# Shaping a minibinder against an IS200-like transposase domain

Our target was a transposase IS200-like domain-containing protein from Bacteroidota.

Target sequence: MSYVKIWLHCVWCVKDRAYHIPHSFRSELLKHFRANTEDKNIHLDFINAHENHVHALINMGKQQNISTIMQYLKGESSFWINSLNMFPYHFTWQDDYYAVSIGQSQVERVRKYIQDQDAHHQRITLDDEIKQLEEKYGFERLKD

The site took in two neighbouring stretches of the target, A18 to E28 and L84 to Y89, with H50, E51, D118 and H121 nearby. We began with a 69-residue minibinder that laid two helices against it.

Starting binder: NEFENLSPEEKEERKKPDRIQLPFSQRNLKMRQDELKDGGLSKSKRRFIKEVVALAKGFIAEYKEELAQ

The two are predicted to dock like this:
Amino acid sequence: MSYVKIWLHCVWCVKDRAYHIPHSFRSELLKHFRANTEDKNIHLDFINAHENHVHALINMGKQQNISTIMQYLKGESSFWINSLNMFPYHFTWQDDYYAVSIGQSQVERVRKYIQDQDAHHQRITLDDEIKQLEEKYGFERLKD
Amino acid sequence: NEFENLSPEEKEERKKPDRIQLPFSQRNLKMRQDELKDGGLSKSKRRFIKEVVALAKGFIAEYKEELAQ
Repeated sequence: MSYVKIWLHCVWCVKDRAYHIPHSFRSELLKHFRANTEDKNIHLDFINAHENHVHALINMGKQQNISTIMQYLKGESSFWINSLNMFPYHFTWQDDYYAVSIGQSQVERVRKYIQDQDAHHQRITLDDEIKQLEEKYGFERLKD
Repeated sequence: NEFENLSPEEKEERKKPDRIQLPFSQRNLKMRQDELKDGGLSKSKRRFIKEVVALAKGFIAEYKEELAQ
């Protein structure tokens, strides 16, 4: 029997930043992600949404892969959002996403960061937050 | 409140899509409320439409609040 622990901090963003996720929609959006991750046996520890992006803390199983998880979460939710016919445009997530592995000792700190997103993030742009994450986790944004 | 901290220029940019989305949400709400008048709806379809109605009301309220600032 193998013992595997893989924690990932994931972030994905709306494609057109001029079209914000209304605050009144966020509760239903998060509920939808939780129901679908349970259905797919994706261990979603925590998830929160802001006006133009979503943060998730995922404990990935040894037979799962991040590209399949992200394709499902983004593709299924955009399909569902568009089926509501709530927007005058076609809702899409940006193709790229961020996924960074974290150690078990950092899980509580990351969970707190995700919980506090709305309470502390009043004037930070998405670009500023991505830059902060790049510095914190030691990766560089792909320019292509 | 994120909107209240925006500059006048930033508020105006935020309002531009609201001016399109508000009337769209109002038409969507009306359409869905009319659908609920159909006595032949299944339980699951009625529940779905009720959920969309609630969302549309929330969208409308939020867009109106932002446009009023």

Every structure and every change in binding here was computed, and none was measured. Each round mutated the reference, meaning the best binder so far.

## 1. N28S+R32M+F59M

The binder's N28 grazed target L84 to M86, R32 hydrogen-bonded to the L84 backbone, and F59 sat against target P22, F25, M86 and F87. Next to the reference, this variant was predicted to bind worse, so the starting design stayed.

M59 kept those partners and, like S28, formed a backbone hydrogen bond, but M32 only brushed target M86. Losing the arginine's bond or the aromatic ring may have hurt; we could not separate the three mutations.

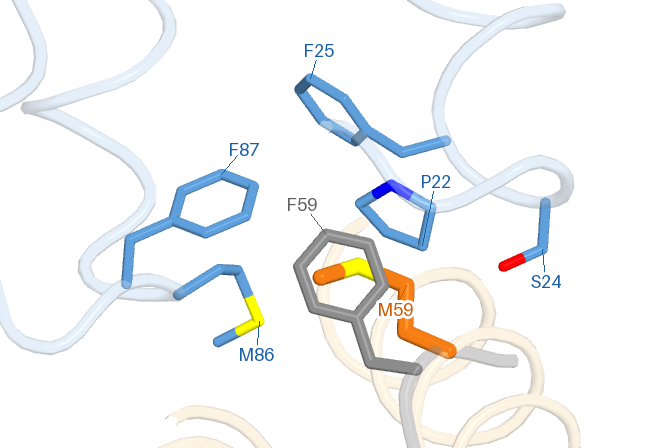
F59M beside target P22, S24, F25, M86 and F87, with the old side chain gray, the new one orange and target residues blue. These views use one predicted model apiece and draw its polar contacts as dashes; a bond that most other predictions lack is treated as absent in the text.

## 2. R14Y

On the binder's first helix, R14 leaned on target H20 and formed a salt bridge with E51. In the computation, R14Y appeared to compromise binding severely, and it was dropped.

No reliable bound arrangement emerged. Tyrosine could in principle stack on a histidine, but it has no positive charge to offer the target's glutamate.

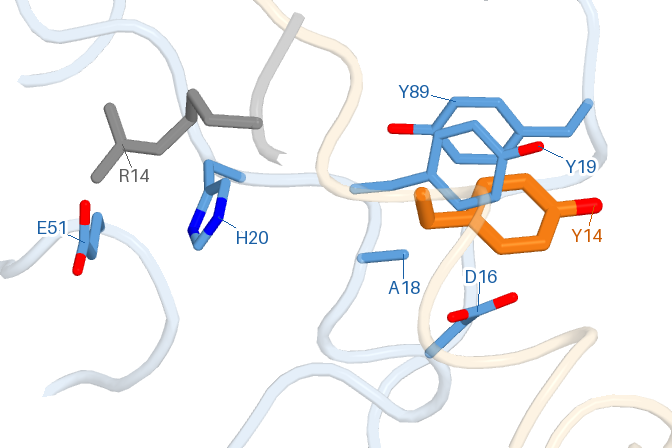
R14Y overlaid on the reference pose, near target A18, Y19, H20 and E51.

## 3. F59S

Here the binder's F59, which spanned target P22, F25, M86 and F87, changed alone. Predicted recognition of the target was far poorer than in the reference.

The variant could not be placed with confidence. A small, polar serine probably left bare the greasy patch where the target's two stretches meet.

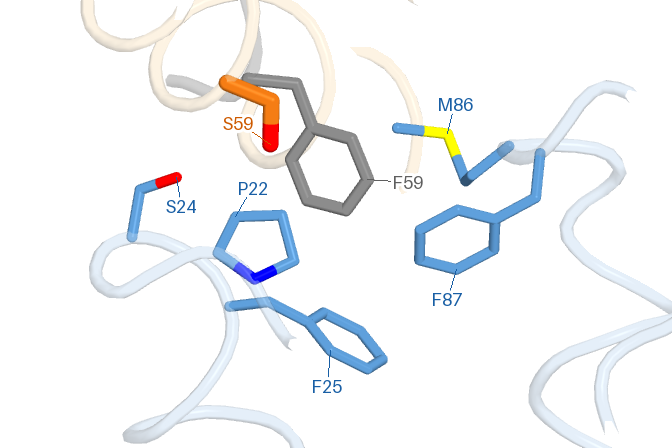
F59S overlaid on the reference pose, with target P22, F25, M86 and F87.

## 4. E2R+S25G+N28D

In the binder's opening loop, E2 paired with target R26 and hydrogen-bonded to H50, though it also lay near the acidic E51 and D118. Binder S25 and N28 only skimmed the target around M86. The modelled interface came out far worse than the reference's.

The complex was too uncertain to show contacts. Reversing a charge near target R26 or loosening a helix with glycine could each have contributed.

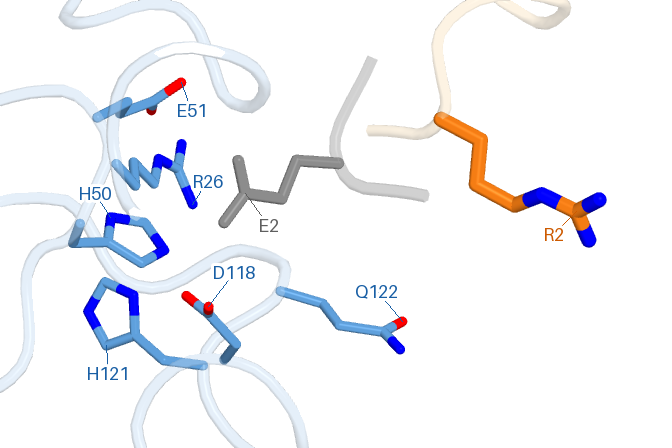
E2R overlaid on the reference pose, near target R26, H50, E51 and D118.

## 5. R14T

We came back to the binder's R14, the partner of target H20 and E51. The prediction marked R14T as affinity-reducing, and it was discarded.

The binder still docked, but T14 made no lasting contact, and binder E2 lost its links to target R26 and H50. Threonine was presumably too short to reach, and it had no charge for the salt bridge.

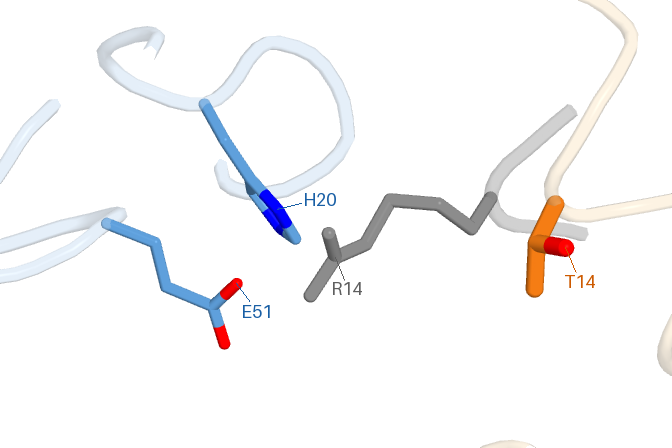
R14T with target H20 and E51.

## 6. N5Q+M31T+R32I

Binder N5 and M31 lightly touched target Q122 and N85, respectively, while R32 bonded to the target's L84 backbone. After these mutations, the predicted interface was far less stable.

There was no trustworthy pose to inspect. Isoleucine's side chain cannot donate arginine's hydrogen bond, and two adjacent beta-branched residues may have weakened the helix, though neither idea was tested alone.

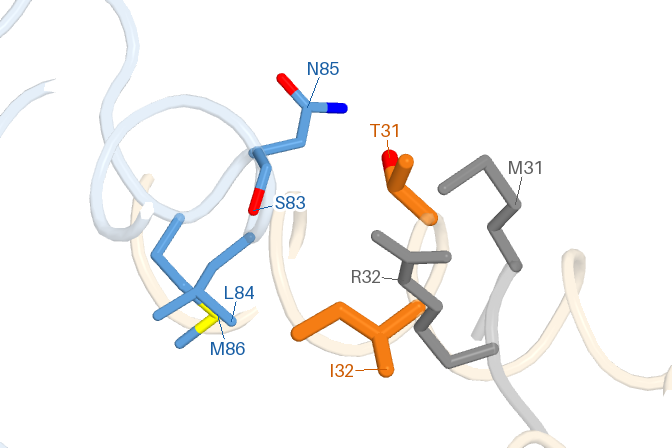
R32I and M31T overlaid on the reference pose, beside target S83, L84, N85 and M86.

## 7. R14E

This mutation reversed the charge of the binder arginine that met target H20 and E51. The variant was predicted to bind far worse than the reference.

Its placement was uncertain, but a glutamate would face the like charge of target E51. Aromatic, small and acidic replacements had all lost ground here, suggesting a need for a long, positive side chain.

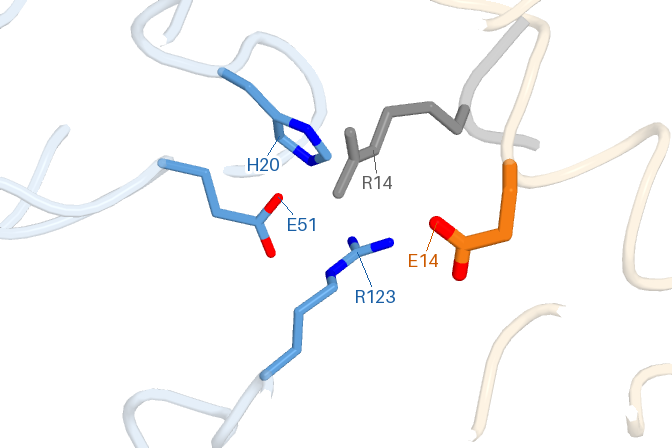
R14E with target H20, E51 and R123.

## 8. A56L

On the binder's second helix, A56 just reached target M86. Computationally, A56L appeared neutral, and the reference stood.

L56 now pressed against that methionine, as did binder V52 and L55, while binder E2 lost target R26 and H50. The gains and losses may have cancelled, or M86 may already have been well enough covered.

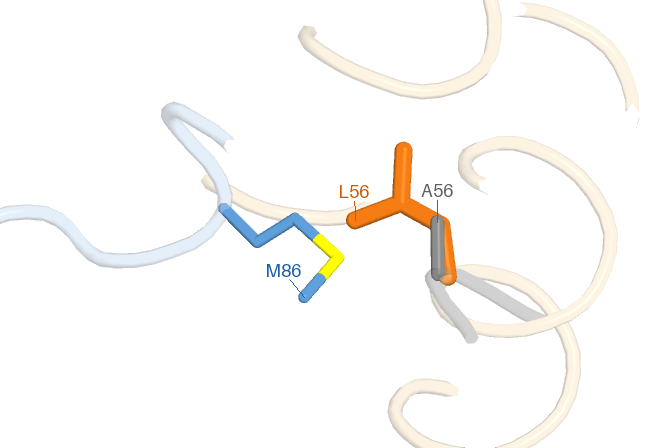
A56L with target M86.

## 9. P17M+Q21A+E62T

Binder P17 rested on target Y19, and Q21 on P88. Binder E62 lay against target P22 and H23, hydrogen-bonding to the H23 and S24 backbone and to the S24 side chain. Modelled recognition was poorer than in the reference.

M17 reached target A18 and Y89, and A21 still met P88, but T62 kept only the bond to the S24 side chain. That thinner network was a plausible cause, although the other mutations could have shared the blame.

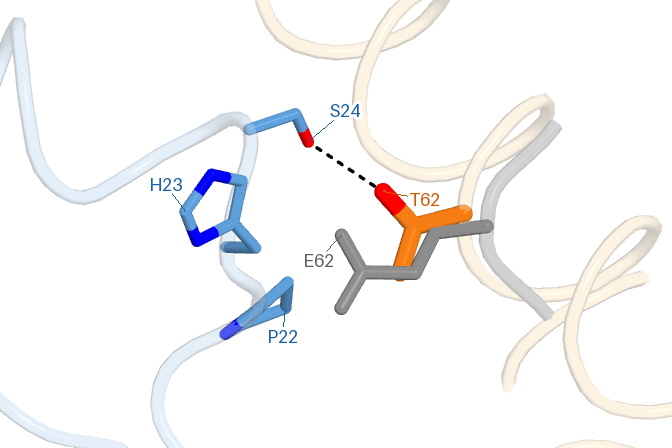
E62T with target P22, H23 and S24.

## 10. Q21P

The binder's Q21, in the first helix, lay against target P88. With Q21P, the predicted interface was much worse than the reference's.

No convincing complex formed in the model. Proline lacks the backbone NH that a helix needs, so it may have distorted the segment that also presented binder I20 and F24.

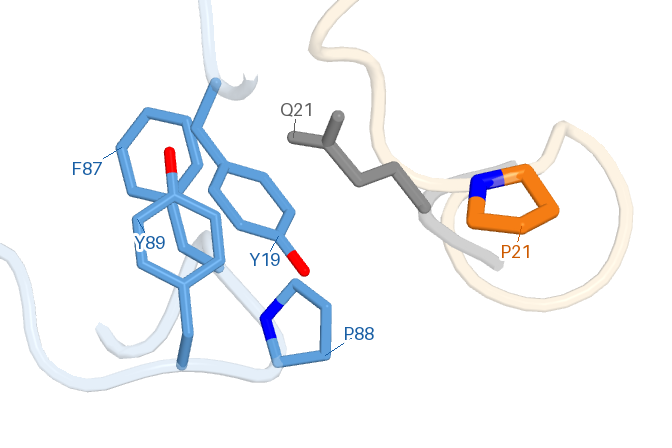
Q21P overlaid on the reference pose, near target Y19, F87, P88 and Y89.

## 11. I20Y+F48Y+F59L

Binder I20 sat on target P88, F48 on L84, and F59 on the patch around F25 and F87. The combination was predicted to reduce affinity and was not kept.

Y48 held its contact, but Y20 only grazed target P88, and L59 missed F25. Binder E2 also lost target R26 and H50. Looser nonpolar packing could explain the result, without singling out one mutation.

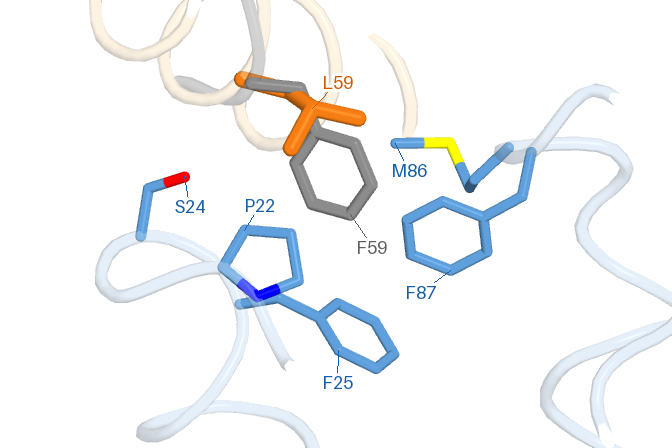
F59L with target P22, F25, M86 and F87.

## 12. Y63L

Late in the binder's second helix, Y63 rested on target P22. After Y63L, the modelled interface was much less stable.

The model settled on no dependable pose. Aromatic rings pack well against proline, and leucine perhaps could not supply that flat face.

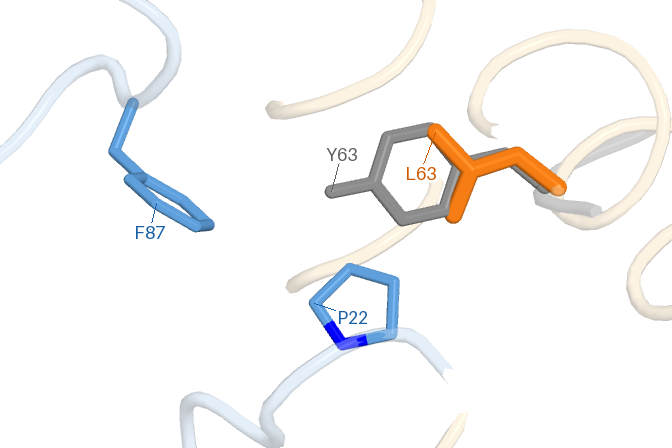
Y63L overlaid on the reference pose, with target P22 and F87.

## 13. E62A

This time the binder's E62, with its hydrogen bonds to target H23 and S24, changed by itself. The variant was predicted to bind far worse than the reference.

Again the pose was unresolved. Backbone NH groups at the start of a helix, as here in the target, welcome a carboxylate. Threonine had kept only part of the network, and alanine's side chain could offer none of it.

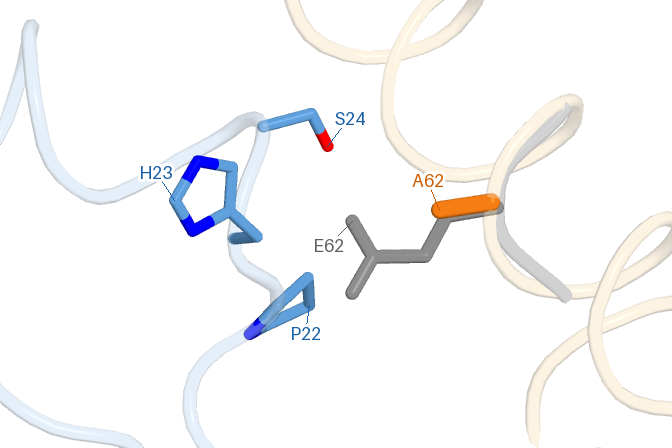
E62A overlaid on the reference pose, with target P22, H23 and S24.

## 14. Q21R

We returned to the binder's Q21 and its contact with target P88. In the computation, Q21R appeared to boost binding, and it became the reference.

R21 hydrogen-bonded to target Y89 and to both the backbone and side chain of H20, while lying against H20, F87, P88 and Y89. Arginine's length and multiple donors probably let it bridge the two target loops. The gain came even though binder E2 let go of target H50.

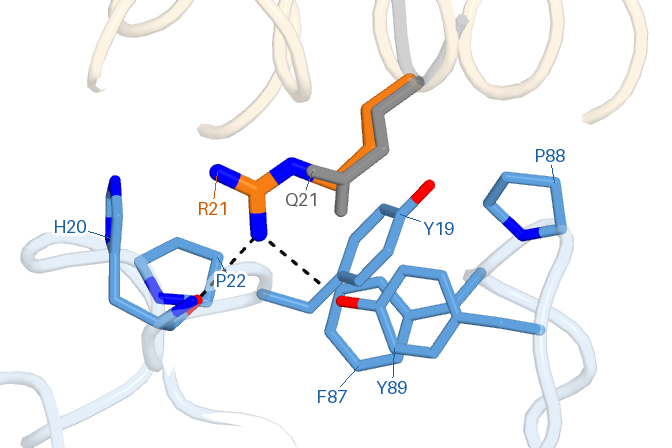
Q21R with target H20, F87, P88 and Y89.

## 15. E2Y

In the new reference, the binder's E2 rested against target Q122. With E2Y, predicted recognition was about equal, so the mutation was left out.

Y2 only brushed target H50 and H121. Contacts from this loop had shifted from model to model, suggesting that it was a loose part of the interface.

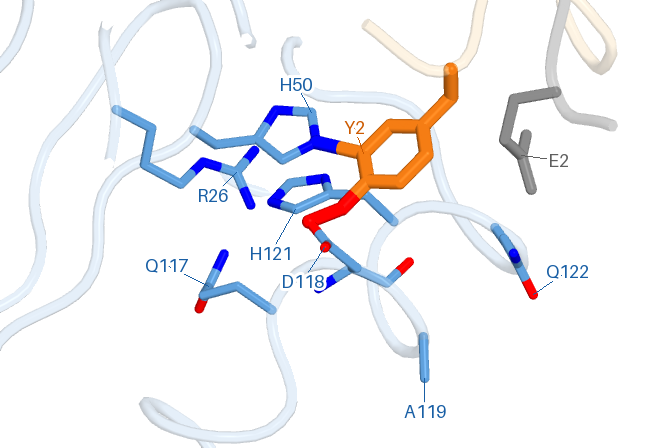
E2Y near target R26, H50, H121 and Q122.

## 16. P17L+V52L+G58A

Binder P17 now lay on target A18, V52 lay on M86, and G58 was at the fringe of S24. The modelled interface was better than the reference's, and all three mutations were carried forward.

L17 packed against target Y89, while L52 and A58 made only glancing contacts, and binder R21 lost its bond to the H20 side chain. The contacts explained little. All three replacements favor helices, so a steadier binder was one possibility, but none was tested alone.

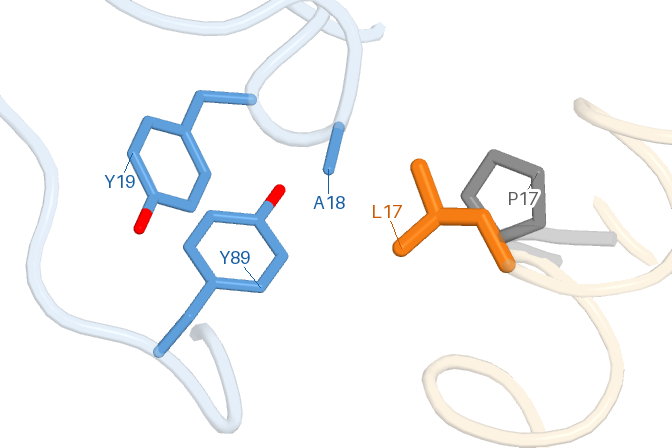
P17L with target A18, Y19 and Y89.

## 17. E9A

The binder's E9, in the first helix, had no persistent contact with the target. E9A was predicted to be affinity-neutral and was not adopted.

A9 made no lasting contact either, as we might expect of a position outside the interface.

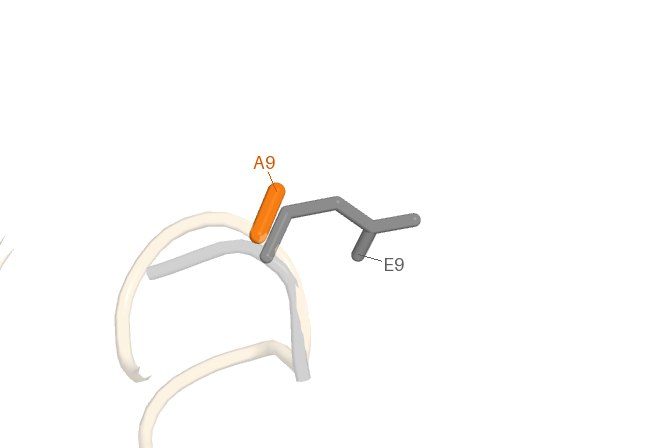
E9A, with no target residue close enough to be drawn.

## What this target wanted

The best design came from round 16 and carried P17L+Q21R+V52L+G58A. It was predicted to bind far better than the starting design, with a confidently modelled interface.

Final binder: NEFENLSPEEKEERKKLDRIRLPFSQRNLKMRQDELKDGGLSKSKRRFIKELVALAKAFIAEYKEELAQ

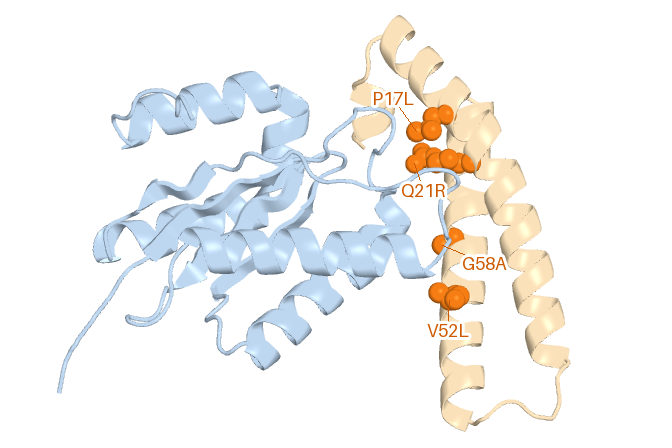
The final complex, with the target pale blue, the binder pale orange and the side chains that differ from the start as orange spheres.

The predictions favored an aromatic core, with binder F59 covering target P22, F25, M86 and F87, and binder Y63 on P22. Binder L17, I20, F24, F48 and L55 extended that packing, though their individual contributions were never isolated.

Around the core, the predictions favored long polar side chains. Binder R14 supplied a positive charge for target E51, R21 linked target H20 to Y89, and E62 offered a carboxylate to target H23 and S24. Binder R32 bonded to the target's L84 backbone, but it was only ever changed alongside other residues.

They argued against losing the charge at binder position 14, shortening the side chain at 62, giving up the rings at 59 or 63, and putting proline at 21. Tyrosine at 2, alanine at 9 and extra bulk at 56 made little predicted difference.